Interviewer: The target is a bacterial SnoaL-like domain-containing protein.

Target sequence: MTVTRTDLDRIIDEFVAAFNESEPGLDRVMSFFAEDARYLPGHEPERRGIAAIRAEFAPQFAGRHGAMTFDVYDKVIDDERRRATIRWACRLDLTGAHGRRAMPALRWFARLRYRGRMQWHGLDVFHFDTEGRITGKFTYATFRLPLMAPDRSGVS

Starting minibinder: KKFEELSIEEQISVLAMKGMLKFLKDNKKLAKKNGLSAKEINKIQNYIIDIGYKILWEISKELDRQQ

Structure prediction before any mutation:
């Protein structure tokens, strides 16, 4: 039996919950991926396979960019094609102990501009297999003030 | 502690913080000389800091990948 819309909705909620658990959540997050899954971390080169995806997530879960919390405020699910899109806000806290593992200048700049707490928005497109494992996670996020953001118009 | 005894992250951080302070000071001085308002100056200062933050975020990611 193929995965239902209700199944995909639950899987996404559980994935985001695990993603918000910081360091303890990394193993649980990785358990959602198919072995040869694809991950596009913004406009950087695509990662392929569990090992590469884990390596890309590990610094974030270790607190290298502060405490991150993702609040999903919109979901679009196409269970027939096993695809979904979520829109989220990422709240980032680099104050006090939350920033202790971050690069010192990163903490300093965050404090200078945002008093150490900021948010930004983005979206993810997910692809799923028939069992509901993530076969693709494609992240698109914009900076608050990217005067020199990469040209995204060339993507069809 | 001497600069050369710092880790690469600490060295980059010292240079980035010192460079940003000087850049902001010099740009503010130039903006005032050219008649920009305090509001206009603050907006420019915030753009500069935002770009610096973004650059440091990417540097941090690259350093992590090389470990």

All structures and binding changes here are computed predictions, not measurements.

The first trial swaps the binder's Ile51 to Glu, Lys54 to Leu and Ser60 to Thr, all in helix 2. What happens?

Designer: Expected affinity is essentially unchanged. Glu51 gains a salt bridge to the target's Arg144, Leu54 keeps lysine's contact with Phe143, and Thr60 settles against Arg64 and His65. The added contacts bring no clear benefit, so the starting sequence remains the working design.

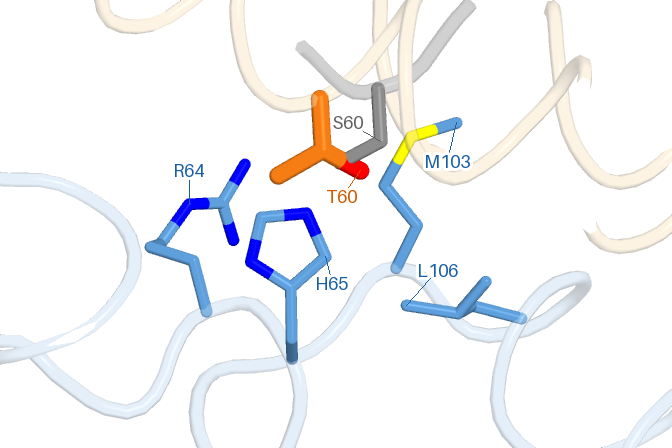
Ser60 to Thr near the target's Arg64 and His65, with the old side chain gray, the new orange and target residues blue. Each close-up shows one of several predicted models, with close polar atoms joined by dashes; the description keeps to bonds found in a majority of the models.

Interviewer: What about Met17 to Leu in helix 1, with Leu56 to Gln and Glu58 to Arg?

Designer: They are expected to reduce affinity sharply, and no reliable placement emerges. Met17 originally touches the target's Ala105 and Trp108, and Leu56 its Ala105 and Phe109. Polar glutamine may suit that greasy surface poorly, outweighing any relief of repulsion between Glu58 and the target's Glu44.

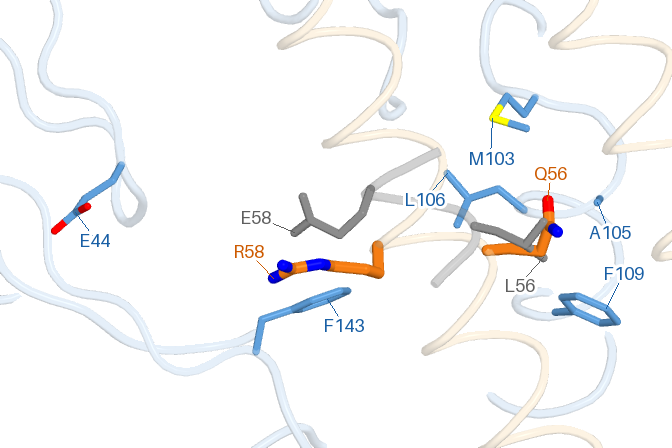
Leu56 to Gln and Glu58 to Arg, with the target's Glu44, Ala105 and Phe109.

Interviewer: And Ile12 to Leu in helix 1, Ile51 to Asn and Asp64 to Ala?

Designer: A large reduction in affinity is expected, with the binder's position uncertain. Ile12 normally rests on the target's Met103, while Ile51 has no stable partner. Alanine cannot keep Asp64's salt bridge to the target's Arg64, a plausible cost.

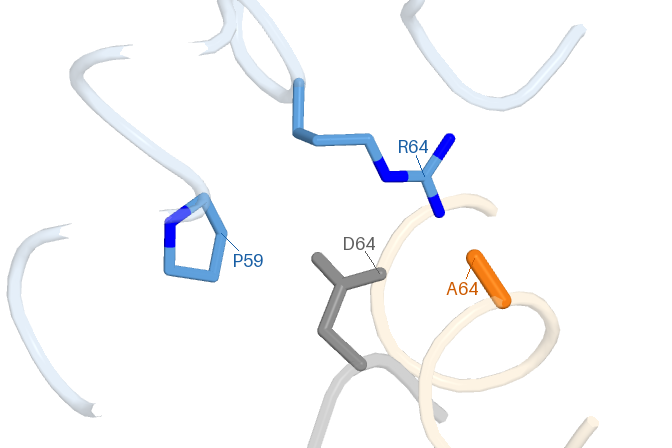
Asp64 to Ala, overlaid on the working design's pose, beside the target's Pro59 and Arg64.

Interviewer: Next come Glu9 to Pro in helix 1, Lys61 to Glu and Asp64 to Glu.

Designer: Expected affinity falls steeply, and the complex is unresolved. Proline removes Glu9's pairing with the target's Arg64. Lys61 pairs with the target's Glu44 and Glu56, so reversing its charge probably turns attraction into repulsion.

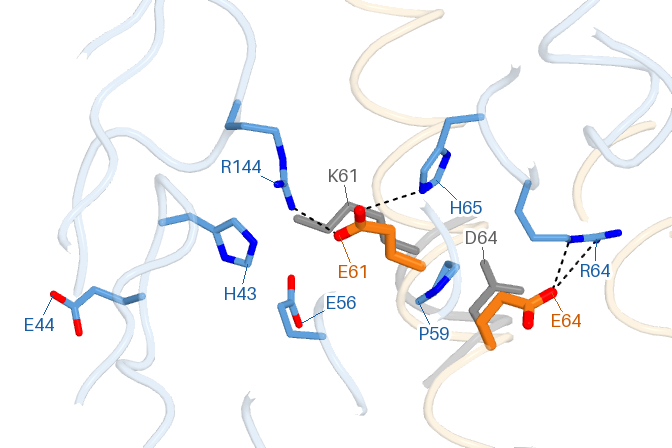
Lys61 to Glu and Asp64 to Glu, near the target's Glu44, Glu56 and Arg64.

Interviewer: How do Met17 to Ser, Tyr53 to Glu and Glu58 to Pro fare?

Designer: This set is expected to reduce affinity greatly, leaving no trustworthy pose. Tyr53 in helix 2 fills a hydrophobic pocket formed by the target's Leu94, Leu106, Phe109, Ala110 and Met118. Burying a charge there is probably costly, though serine also offers less packing and proline may disrupt the helix.

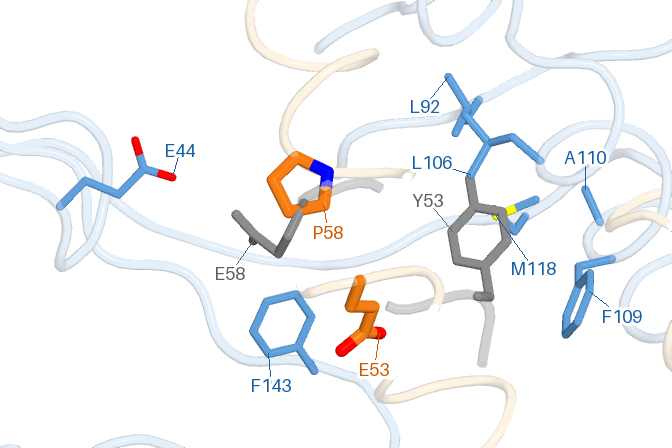
Tyr53 to Glu and Glu58 to Pro, overlaid on the working design's pose, with the target's Glu44, Leu106 and Phe109.

Interviewer: Tyr47 to Leu and Ile49 to Pro, in helix 2?

Designer: Expect much reduced affinity. Leu47 loses tyrosine's contact with the target's Leu145. Ile49 lies against its Leu112 and Arg113, whereas Pro49 only grazes Phe109. Lacking a backbone amide hydrogen, proline may also kink the helix.

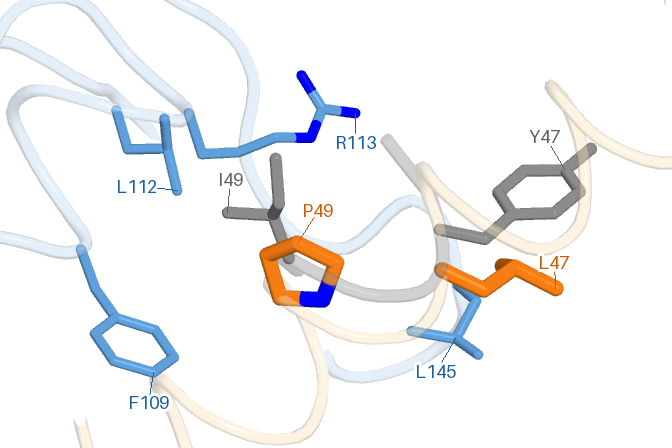
Ile49 to Pro and Tyr47 to Leu, with the target's Leu112, Arg113 and Leu145.

Interviewer: Suppose we take Glu9 to Arg, Lys54 to Arg and Asp64 to Ile.

Designer: Affinity is expected to drop heavily, with no dependable binding geometry. Position 54 keeps its charge, but both acidic partners of the target's Arg64 disappear, and Arg9 may repel it.

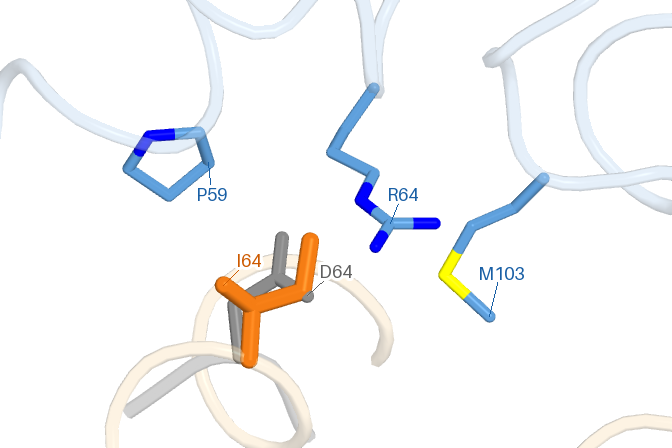
Asp64 to Ile beside the target's Pro59, Arg64 and Met103.

Interviewer: What follows from Ile12 to Trp, Glu58 to His and Lys61 to His?

Designer: A marked reduction in expected affinity. Trp12 still touches the target's Met103, and His58 meets its His43. His61 hydrogen-bonds to the target's Glu56, but lysine's salt bridges vanish, as does the one from the binder's Arg65 to Glu44. Mostly neutral histidine seems a poor partner for this acidic patch.

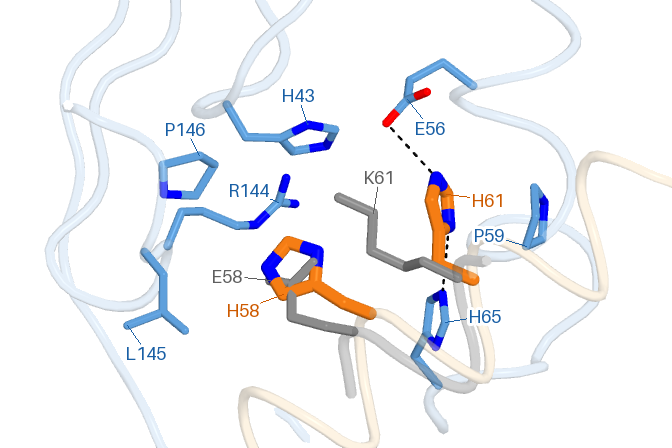
Lys61 to His and Glu58 to His, near the target's His43, Glu56 and Pro59.

Interviewer: And Asp50 to Trp with Trp57 to Met, both in helix 2?

Designer: That pair is expected to reduce affinity severely, and the docking becomes unclear. Tryptophan cannot reproduce Asp50's salt bridge to the target's Arg113, and endangers the hydrogen bond to Tyr114. Methionine probably underfills Trp57's site among the target's His65, Met68, Leu92 and Trp120.

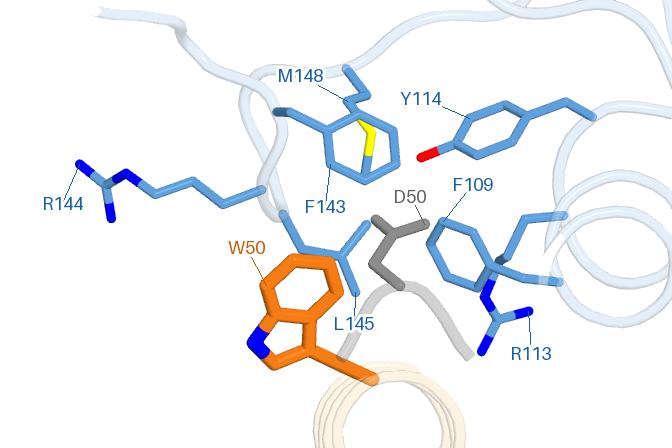
Asp50 to Trp near the target's Arg113 and Tyr114.

Interviewer: Now Asn46 to Glu, Asp50 to Glu and Asp64 to Ala, along helix 2.

Designer: Expected affinity is again far lower. Glu46 touches the target's Arg113 as asparagine does, but Glu50 loses that salt bridge and only brushes Tyr114, suggesting that length matters as well as charge. Ala64 retains contact with the target's Pro59 but loses Arg64.

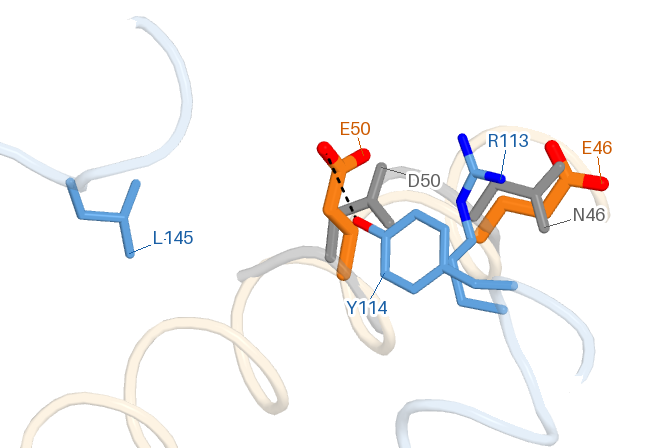
Asp50 to Glu and Asn46 to Glu, with the target's Arg113 and Tyr114.

Interviewer: What of Ala16 to Phe and Met20 to Tyr in helix 1, plus Tyr53 to His?

Designer: They are expected to reduce affinity substantially, without a credible pose. Ala16 skims the target's Ala105 and Phe109, and Met20 lies on Trp108 and Phe109. Larger rings might crowd that surface, while histidine may be too polar for position 53's pocket.

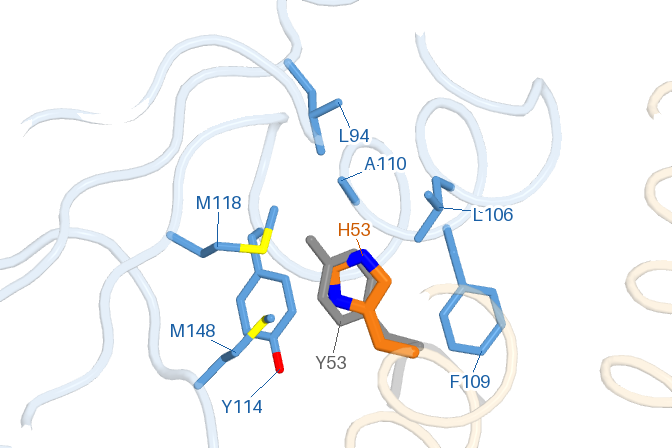
Tyr53 to His among the target's Leu94, Leu106, Phe109 and Met118.

Interviewer: Lys54 to Tyr and Ser60 to Gln?

Designer: These swaps are expected to enhance affinity, and both enter the working design. Tyr54 keeps the contact with the target's Phe143. Where serine hardly reaches, Gln60 packs against the target's Arg64 and Met103 and hydrogen-bonds to their backbones. Its longer reach may be what the earlier threonine lacks, though Tyr54 could also contribute.

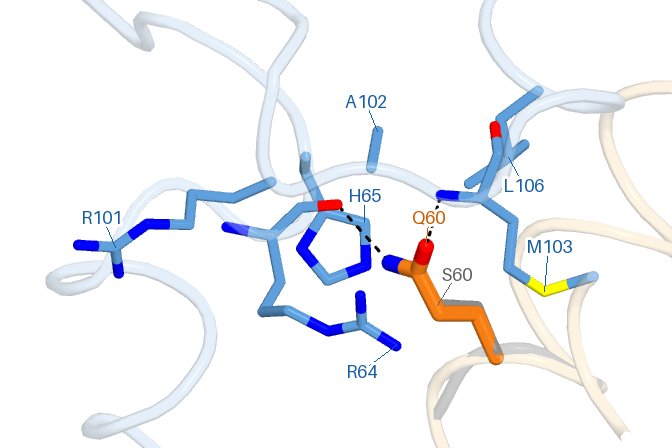
Ser60 to Gln beside the target's Arg64, His65 and Met103.

Interviewer: Then Met20 to Phe, Ile49 to Leu and Leu56 to Val?

Designer: Enhanced affinity is expected, so all three carry forward. Phe20 keeps the target's Phe109 but loses Trp108. Leu49 adds Phe109 to isoleucine's contacts, and Val56 adds Met103 and Leu106 to leucine's. Together they appear to fit this hydrophobic face more closely.

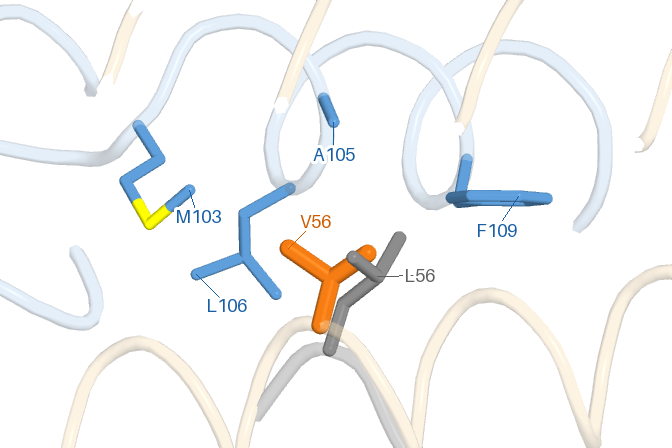
Leu56 to Val with the target's Met103, Ala105, Leu106 and Phe109.

Interviewer: How about Ile12 to Met, Leu49 to Pro and Tyr53 to His?

Designer: Expected affinity plunges, and the arrangement is uncertain. Proline threatens both the helix and Leu49's packing around the target's Phe109, and histidine again adds polarity to the pocket. Methionine's effect near the target's Met103 cannot be separated out.

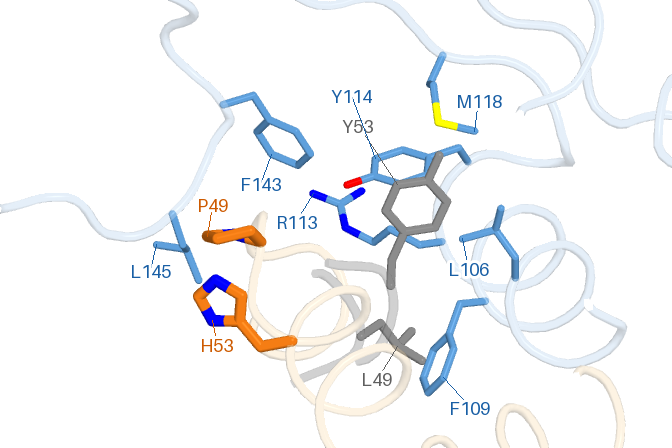
Tyr53 to His and Leu49 to Pro, overlaid on the working design's pose, near the target's Leu106, Phe109 and Arg113.

Interviewer: Tyr53 to Arg with Val56 to Ile?

Designer: This trial is expected to reduce affinity considerably. Ile56 preserves valine's contacts, whereas Arg53 holds the target's Phe109 and Met118 but loses Leu94, Leu106 and Ala110. A charged chain replacing the ring is the likelier cause.

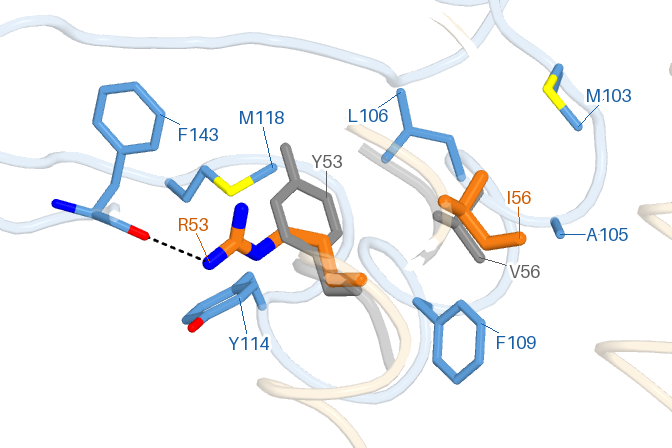
Tyr53 to Arg and Val56 to Ile, with the target's Leu106, Phe109 and Met118.

Interviewer: And Leu21 to Ser in helix 1, Tyr47 to Lys and Tyr53 to Phe?

Designer: The combination is expected to enhance affinity and is kept. Phe53 retains tyrosine's pocket contacts and adds the target's Tyr114, so shedding the hydroxyl may suit this nonpolar site. Ser21 largely lets go of the target's Trp108, which Phe20 now touches. Neither tyrosine nor lysine at 47 makes a lasting contact at this stage.

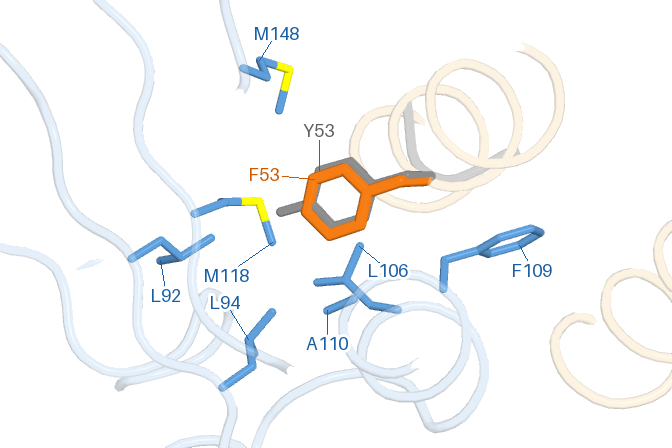
Tyr53 to Phe among the target's Leu94, Leu106, Phe109 and Met118.

Interviewer: Which design is best overall?

Designer: That last one, with a confidently predicted interface and much higher expected affinity than the start. It carries Phe20, Ser21, Lys47, Leu49, Phe53, Tyr54, Val56 and Gln60.

Final sequence: KKFEELSIEEQISVLAMKGFSKFLKDNKKLAKKNGLSAKEINKIQNKILDIGFYIVWEIQKELDRQQ

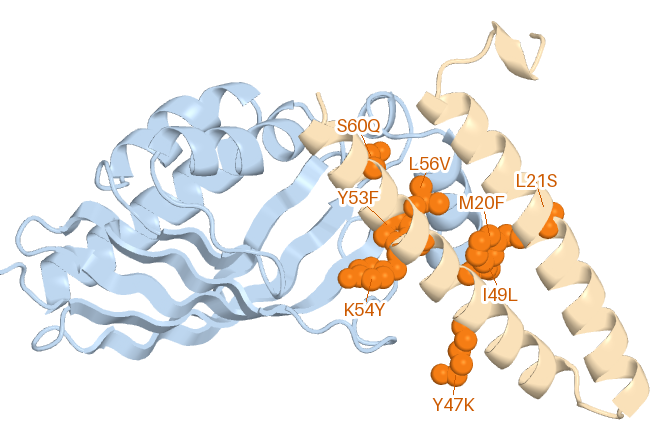
The final complex, with the target pale blue, the binder pale orange and changed side chains as orange spheres.

Interviewer: What does this target want from a binder?

Designer: Since the swaps come in groups, individual roles are inferred. The predictions favor a hydrophobic center: Phe53 in the pocket, a large ring like Trp57 beside it, and Met17, Phe20, Leu49 and Val56 covering the target's helix from Ala105 to Arg113.

Around that, they favor Gln60 reaching the target's backbone, a short acid at 50 for its Arg113, acids at 9 and 64 for its Arg64, and positive side chains at 61 and 65 for its Glu44 and Glu56. They disfavor charge or histidine at 53, proline within the helices, and removing or reversing those charge pairs.